Scientist: What surface does the antibody cover on this Streptomyces gamma-glutamylcyclotransferase AIG2-like domain-containing protein?

The target sequence is MIAPDPPPAAHLPFFVYGTLRPGEPNHGLFLRGRTAREEPGRLPDAVLYDGPGYPYAVEAPGGQVRGELVGALPEAYEDLLADLDRLEEYAPGDPRNLYERVVRDVVRADGSAVRAWVYLAAPRVADRLRASGTPLDGGDWLARR

The starting antibody Fv is VH: QVQLQESGPGLVKPSETLSLTCTVSGFDWKFYDIHWVRQAPGKGLEWLGVINPSGTPYYNTPFTSRLTISVDTSKNQFSLKLSSVTAADTAVYYCARGFPDYIDHWGQGTLVTVSS VL: EIVLTQSPDFQSVTPKEKVTITCRASQSLPLNLHWYQQKPDQSPKLLIKHVEDLESGIPSRFSGSGSGTDFTLTINSLEAEDAATYYCQQKEKNYVTFGQGTKLEIK

Co-folded model of the target and the binder:
């Protein structure tokens, strides 16, 4: 069981790697009108699985997952965080979580790192995916065709 | 207090169009898909299709030529139309709420009989 | 298309008996396998989601297990009210498949 990270002192960006990315079904439903910044990012030491129809990022040494860093407007942050937790069916400390919301270093296009919220596969989901799934080549949900 | 309620005619003549409405309340529909499932007397569950919050429908392959699923978000109403019906389309029709890949609430169902 | 095949189609069962129903998928499923109970003349009811997660209000005598292509619903110490038809279900992208059902009747 992964313990939940404590709340940070400042608003963190969200690293989105799946259905919340631009052009994907949840971007317009949850993010449009609520964000100040969106820029490319990559999550090191993770690989991507199709779940199916929505991805799971699973920690794996040497892998990477591509996505976007999304900074919420200050006035939208708390509502967006709550909506994303509900979308991912995340509750702190719940052993039934499919995703765990954690803080990880995400690498920008210029090579710098920023701490961001990431929804990673929960341990029991990750174990099942490693045992029976096939990672997506390149760790890029948008290239999955 | 999640509610889904099917309504429509209980009797439809062969070759006509079966038309049903599902009225929903008690939940934020942007988080949920609405499914249509039917069950012929004494038979199993048959998935017909789904409509997601964006209004995009997806249909089970045997029904793609006859089935239309739509939504009127201003009325919290979902519609099913099945054209060119035969006796084989006699069934209980359910609307149901899904999230994300399972169905957690079902309507009561409404029996539609296709008969001359 | 993913096909779900349940076994058995029908079983006559005795109260307090341990009952096992299987569901075999035509392709490997990570967690997207769910179970429903349908009592006579009622709508289906969600029983177990994501292979093993019991829905709120469902008695603990029900459990789910499995991985890959093989999944199992278990009723430990059957009660008379458990006489029903049971369905497994999966969703791939936007397309849903149900198993053909397993009917349990009290002997």
């Amino acid at each position: 069981m992964i313990a939940p990270d404590p709340p940070p002192a400042a608003h963190l960006p969200f690293f989105v790697y799946g259905t919340l990315r631009p052009g994907e079904p949840n971007h317009g439903l949850f993010l449009r009108g609520r964000t100040a910044r969106e820029e490319p990012g990559r999550l090191p030491d993770a690989v991507l699985y199709d779940g199916p129809g929505y991805p799971y990022a699973v920690e794996a040494p040497g892998g990477q997952v591509r996505g976007e860093l999304v900074g919420a407007l200050p006035e939208a942050y708390e509502d967006l965080l709550a909506d994303l937790d509900r979308l991912e069916e995340y509750a702190p400390g719940d052993p039934r979580n499919l995703y765990e919301r954690v803080v990880r270093d995400v690498v920008r296009a210029d090579g710098s790192a920023v701490r961001a919220w990431v929804y990673l596969a929960a341990p029991r989901v990750a174990d099942r995916l490693r045992a029976s799934g096939t990672p997506l080549d390149g760790g890029d949900w948008l290239a999955r065709r | 207090q999640v509610q889904l309620q099917e309504s429509g005619p209980g009797l439809v003549k062969p070759s006509e169009t079966l038309s049903l409405t599902c009225t929903v309340s008690g939940f934020d529909w942007k988080f949920y898909d609405i499914h249509w499932v039917r069950q012929a007397p004494g038979k199993g569950l048959e998935w017909l299709g789904v409509i997601n919050p964006s209004g995009t429908p997806y249909y089970n392959t045997p029904f793609t030529s006859r089935l239309t699923i739509s939504v009127d978000t201003s009325k919290n109403q979902f519609s099913l139309k099945l054209s060119s019906v035969t006796a084989a389309d006699t069934a209980v029709y359910y609307c149901a709420r899904g999230f994300p890949d399972y169905i957690d609430h079902w309507g009561q169902g409404t029996l539609v009989t296709v008969s001359s | 298309e993913i096909v779900l095949t349940q076994s058995p189609d029908f079983q006559s069962v005795t109260p307090k008996e341990k009952v096992t129903i299987t569901c075999r998928a035509s392709q490997s499923l990570p967690l997207n396998l769910h179970w429903y109970q349908q009592k006579p003349d009622q709508s289906p009811k969600l029983l177990i989601k994501h292979v093993e997660d019991l829905e709120s209000g469902i008695p603990s005598r029900f459990s789910g297990s499995g991985s890959g292509t093989d999944f199992t619903l278990t009723i430990n110490s059957l009660e008379a009210e458990d006489a029903a038809t049971y369905y497994c279900q999966q969703k791939e992208k936007n397309y849903v498949t149900f198993g053909q059902g397993t009917k349990l009747e009290i002997k």

Colleague: The site is mostly helices and loops, mixing hydrophobic side chains with charges of both signs. All structures and binding changes here are computational predictions, not observations. Numbering runs sequentially along each chain. I call antibody residues heavy or light, and the best design so far the parent.

Scientist: What happens with arginine in place of light Asp53?

Colleague: Predicted affinity is lower. The mutation reverses a charge in CDR-L2, but neither version has a reliable position on the target, so contacts cannot explain the loss.

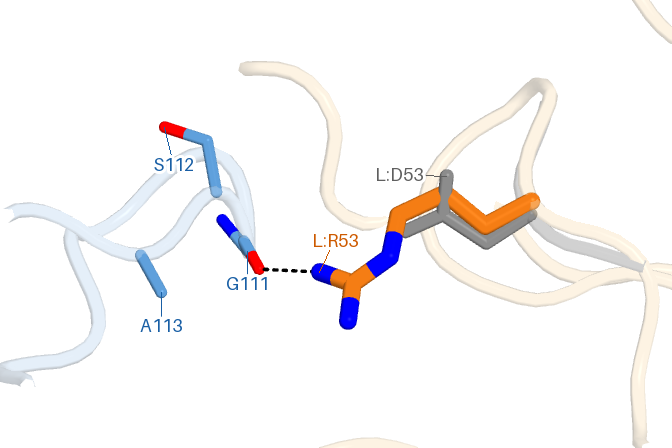
Arginine in place of light Asp53, with the old binder overlaid on the new pose, the old side chain gray, the new orange, and target Gly111, Ser112 and Ala113 blue. In every panel, a dashed line is a polar contact in that particular model; the text counts only contacts that most of the models share.

Scientist: And tryptophan in place of heavy Tyr32?

Colleague: That design is a poorer predicted binder. It enlarges an aromatic side chain in CDR-H1, but the antibody's placement is uncertain before and after, leaving the cause open.

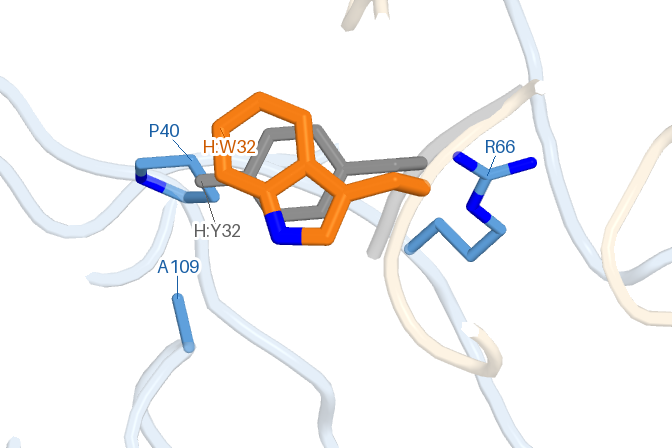
Tryptophan in place of heavy Tyr32, old binder overlaid on the new pose, with target Pro40, Arg66 and Ala109.

Scientist: What about methionine in place of light Glu52?

Colleague: It is predicted to weaken binding. CDR-L2 trades an acid for a flexible hydrophobic group, with no trustworthy contacts to compare.

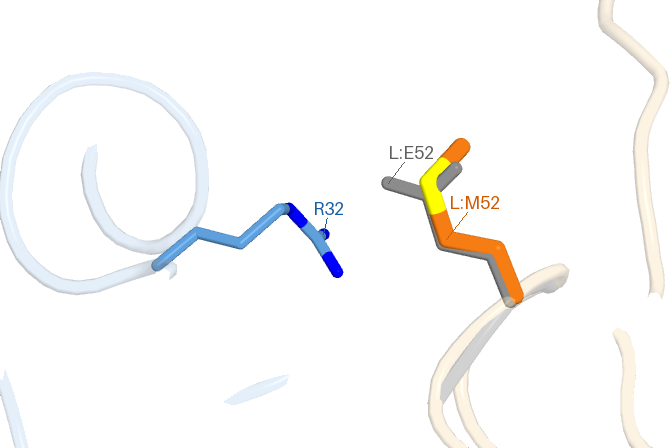
Methionine in place of light Glu52, old binder overlaid on the new pose, with target Arg32.

Scientist: How does tyrosine in place of light Leu31 fare?

Colleague: It is inferior by the score. CDR-L1 gains a bulky ring, but what that ring touches is uncertain.

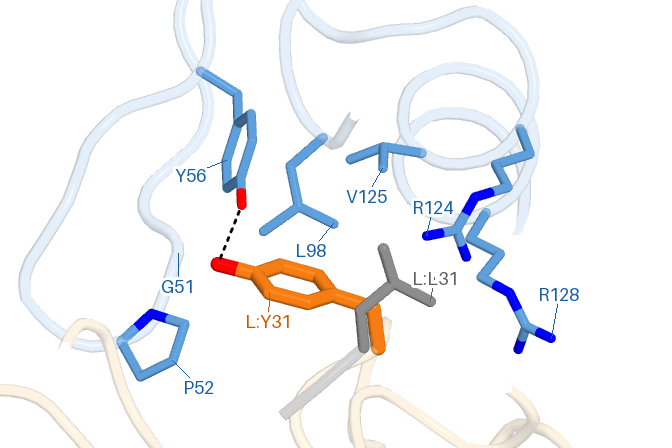
Tyrosine in place of light Leu31, with target Pro52, Arg124, Val125 and Arg128.

Scientist: And glycine in place of light Leu31?

Colleague: Predicted affinity is lower, again without a dependable pose. Leucine outranks both a larger side chain and none, which may reflect a size preference. The starting design remains the parent.

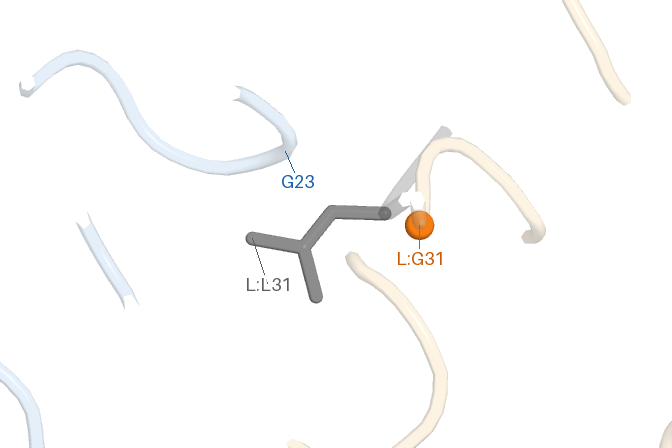
Glycine in place of light Leu31, old binder overlaid on the new pose, with target Gly23.

Scientist: What does tyrosine in place of light Lys93 do?

Colleague: The modelled interface improves greatly, and this design becomes the parent. The antibody now has a credible pose, with this CDR-L3 tyrosine hydrogen-bonding to target Asp50 and resting against Asp50, Pro52 and Gly53. The lysine's contacts are unknown, so the gain need not come from the ring. Removing a positive charge near target Arg144 may be what helps.

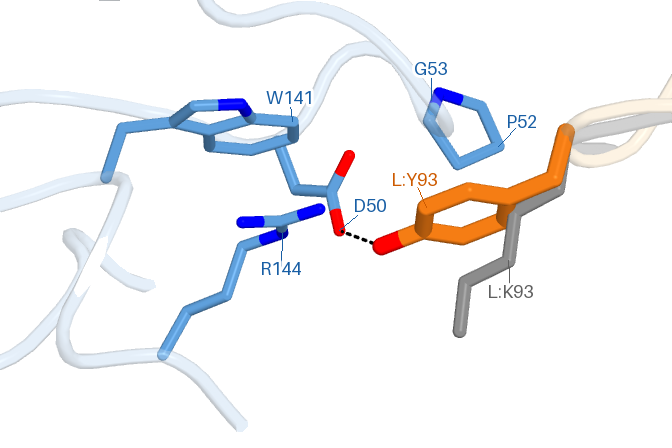
Tyrosine in place of light Lys93, with target Asp50, Pro52, Gly53, Trp141 and Arg144.

Scientist: What about isoleucine in place of light Pro30?

Colleague: Predicted affinity is much higher, so the mutation is carried forward. Both residues lie against target Leu129, but isoleucine adds a backbone hydrogen bond to target Arg128. Elsewhere, light Lys49 no longer sits close to the similarly charged target Arg96. Releasing proline's constraint plausibly lets CDR-L1 settle better while keeping its hydrophobic contact.

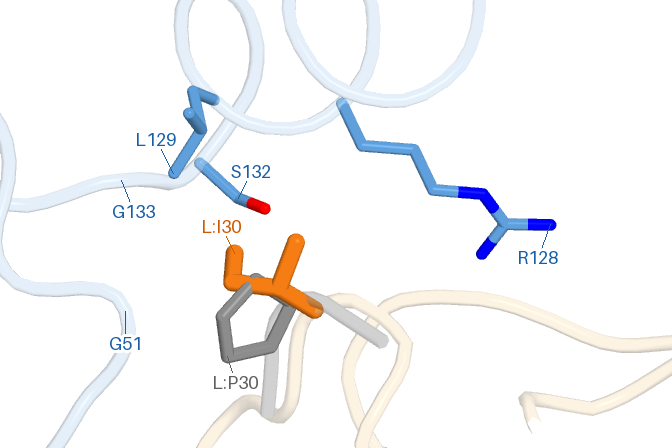
Isoleucine in place of light Pro30, with target Arg128, Leu129 and Ser132.

Scientist: And lysine in place of heavy Pro100?

Colleague: It is a better predicted binder and becomes the parent. The CDR-H3 proline touches target Glu89. Lysine instead lies against target Tyr54, hydrogen-bonds to the Leu87 backbone and forms a salt bridge with Glu88. Heavy Tyr32 also gains a hydrogen bond to target Arg86. A long side chain with a positive tip seems to suit this acidic spot.

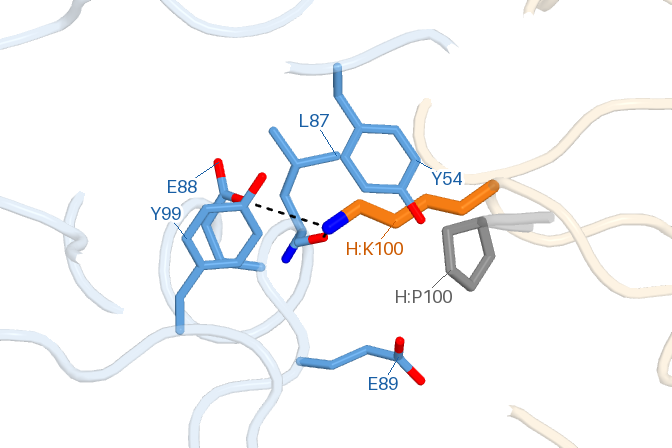
Lysine in place of heavy Pro100, with target Tyr54, Leu87, Glu88 and Glu89.

Scientist: How does glycine in place of heavy Lys30 fare?

Colleague: The modelled interface deteriorates sharply. The CDR-H1 lysine rests on target Phe30 and forms a salt bridge with Asp83, despite the positive Arg34 nearby. Glycine only grazes target Leu29 and Phe30. The lost packing and charge pairing apparently outweigh any relief from repulsion.

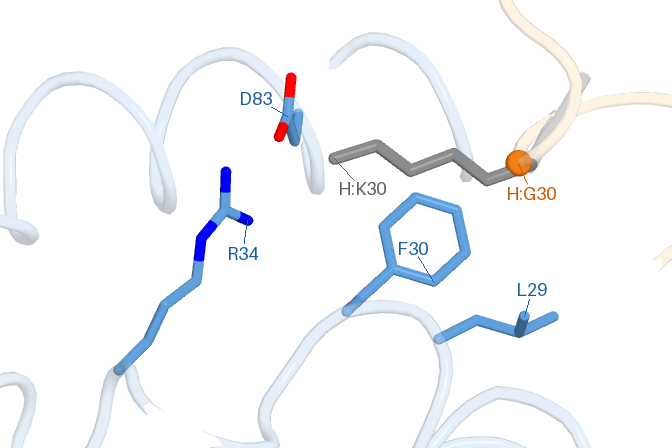
Glycine in place of heavy Lys30, with target Leu29, Phe30, Arg34 and Asp83.

Scientist: What happens with tryptophan in place of heavy Phe99?

Colleague: It is predicted to weaken binding greatly. Tryptophan keeps phenylalanine's contacts with target Leu87 and Glu89, adds one with Arg86 and hydrogen-bonds to Glu89. But other packing disappears: heavy Lys30 against target Phe30, heavy Phe31 against target Leu87, and heavy Lys100 against target Tyr54. The larger ring may push its neighbours out of position.

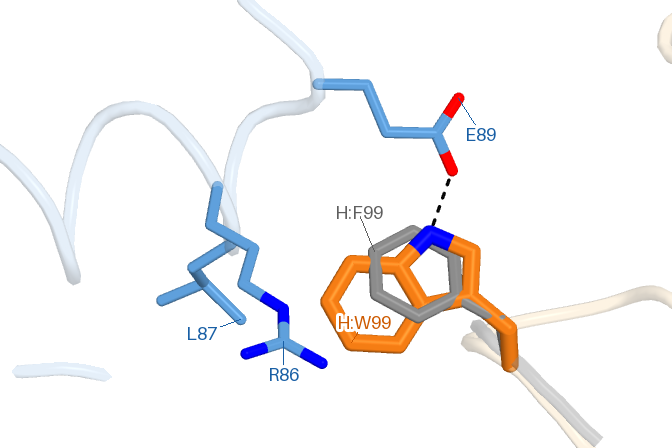
Tryptophan in place of heavy Phe99, with target Arg86, Leu87 and Glu89.

Scientist: And serine in place of light Tyr93?

Colleague: Predicted affinity is essentially unchanged, and the parent stays. Serine gives up tyrosine's hydrogen bond to target Asp50 and its packing, in this parent, against Gly53 and Trp141. A backbone-to-backbone hydrogen bond with target Pro52 survives, suggesting that the ring is dispensable.

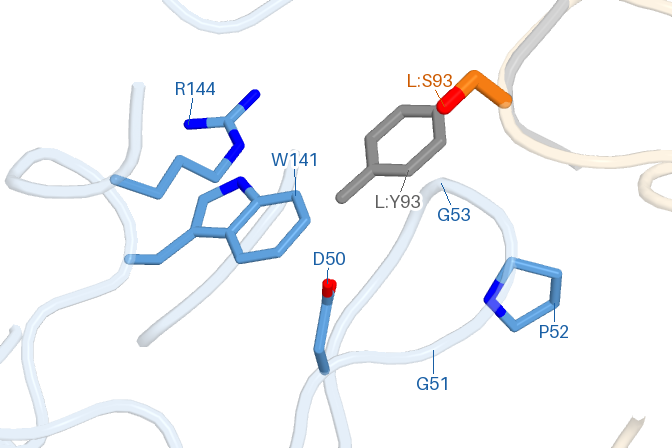
Serine in place of light Tyr93, with target Asp50, Pro52, Gly53 and Trp141.

Scientist: What about asparagine in place of heavy Lys30?

Colleague: That design is inferior by the score. Asparagine touches target Leu29 and Phe30 and hydrogen-bonds to the Leu29 backbone, but the salt bridge with Asp83 is gone. Light Asn32 also loses contact with target Pro52. Together with the glycine result, this suggests that lysine's reach and charge matter.

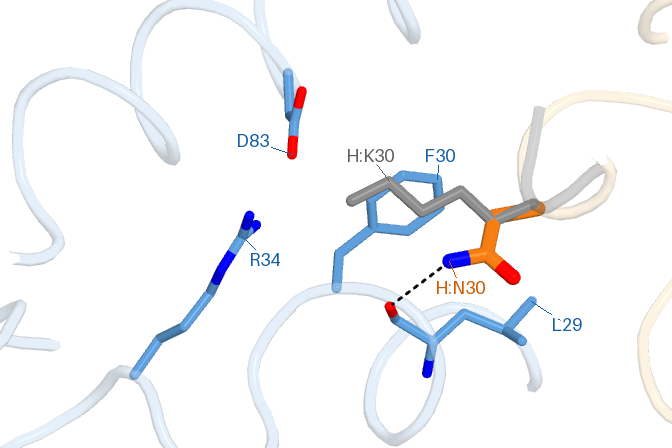
Asparagine in place of heavy Lys30, with target Leu29, Phe30, Arg34 and Asp83.

Scientist: What does aspartate in place of light Tyr93 do?

Colleague: It is about level by the score, so tyrosine stays. Like serine, aspartate keeps only the backbone hydrogen bond with target Pro52. Since such different residues perform alike, the earlier gain probably owes more to removing lysine than to adding tyrosine.

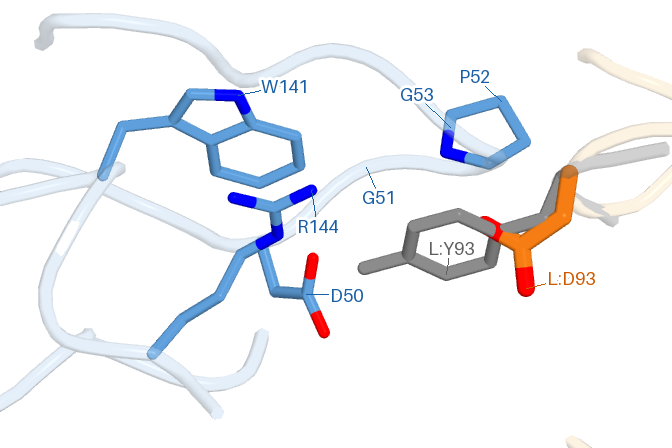
Aspartate in place of light Tyr93, with target Asp50, Pro52, Trp141 and Arg144.

Scientist: And histidine in place of light Glu92?

Colleague: It is a comparable predicted binder and is not carried forward. Either residue rests against target Pro52, so the negative charge seems unnecessary. Light Ile30 gains contact with target Arg128, while heavy Lys100 loses target Tyr54 and light Asn32 loses target Pro52.

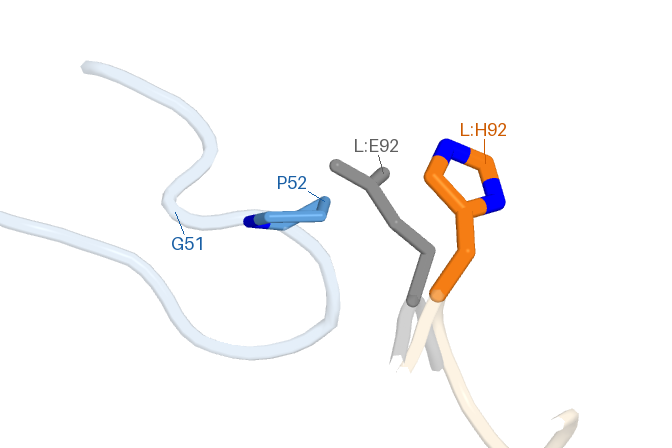
Histidine in place of light Glu92, with target Gly51 and Pro52.

Scientist: How does asparagine in place of heavy Tyr102 fare?

Colleague: Predicted affinity holds about steady, and the parent is retained. The CDR-H3 tyrosine hydrogen-bonds to target Glu89, whereas asparagine makes no lasting target contact. That bond appears to add little, perhaps because water can replace it.

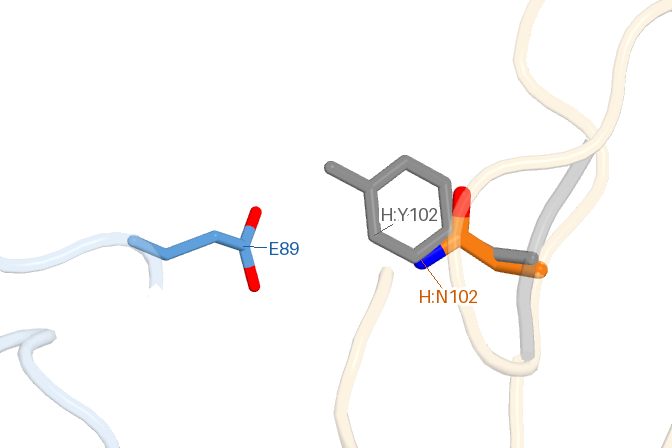
Asparagine in place of heavy Tyr102, with target Glu89.

Scientist: What about glutamine in place of heavy Phe31?

Colleague: It is a far poorer predicted binder. Phenylalanine nestles among target Phe30, Asp83, Arg86 and Leu87, while glutamine offers only a hydrogen bond to Arg86. Heavy Lys30 also loses its packing against target Phe30 and its salt bridge with Asp83. The ring probably both fills this patch and steadies its neighbour.

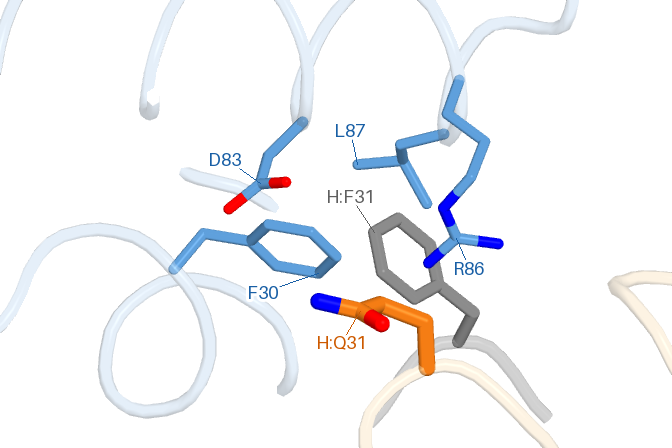
Glutamine in place of heavy Phe31, with target Phe30, Asp83, Arg86 and Leu87.

Scientist: Which design is best overall?

Colleague: The one with tyrosine in place of light Lys93, isoleucine in place of light Pro30 and lysine in place of heavy Pro100. Its predicted affinity is far higher than the starting design's, and its interface is modelled with confidence.

Its sequence is VH: QVQLQESGPGLVKPSETLSLTCTVSGFDWKFYDIHWVRQAPGKGLEWLGVINPSGTPYYNTPFTSRLTISVDTSKNQFSLKLSSVTAADTAVYYCARGFKDYIDHWGQGTLVTVSS VL: EIVLTQSPDFQSVTPKEKVTITCRASQSLILNLHWYQQKPDQSPKLLIKHVEDLESGIPSRFSGSGSGTDFTLTINSLEAEDAATYYCQQKEYNYVTFGQGTKLEIK

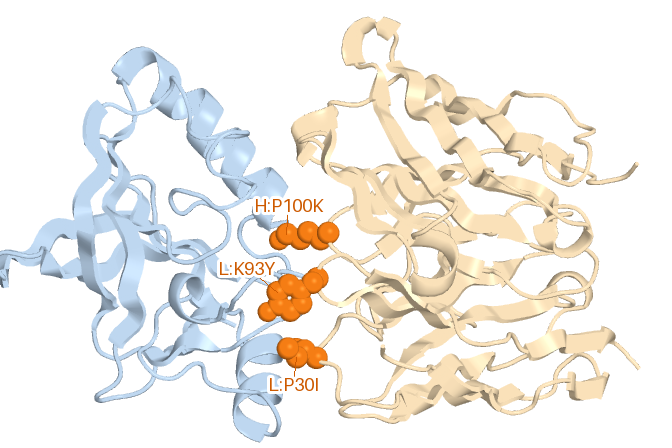
The whole final complex, with the target pale blue, the binder pale orange and side chains that differ from the start as orange spheres.

Scientist: So what does this target want from a binder?

Colleague: On the heavy chain, the predictions favor lysines at 30 and 100, paired with target Asp83 and Glu88. They also favor phenylalanines at heavy 31 and 99, both against target Leu87.

On the light chain, they favor isoleucine over proline at 30, beside target Leu129, although its backbone hydrogen bond is not evident in the final model. Light Leu31 lies against target Arg124, Val125 and Arg128. Light Glu52 forms salt bridges with both arginines, and light Asp53 with Arg124. That supports keeping the leucine and both acids, though their replacements are compared only in uncertain poses.

Light 93 accepts tyrosine, serine or aspartate, each bonding through its backbone to target Pro52, but lysine is disfavored. Light 92 tolerates histidine, and heavy 102 tolerates asparagine.

The predictions argue against shortening and neutralizing heavy Lys30, making heavy Phe31 polar or enlarging heavy Phe99. At each, a design gains a hydrogen bond yet has lower predicted affinity, apparently because it sacrifices packing or a salt bridge.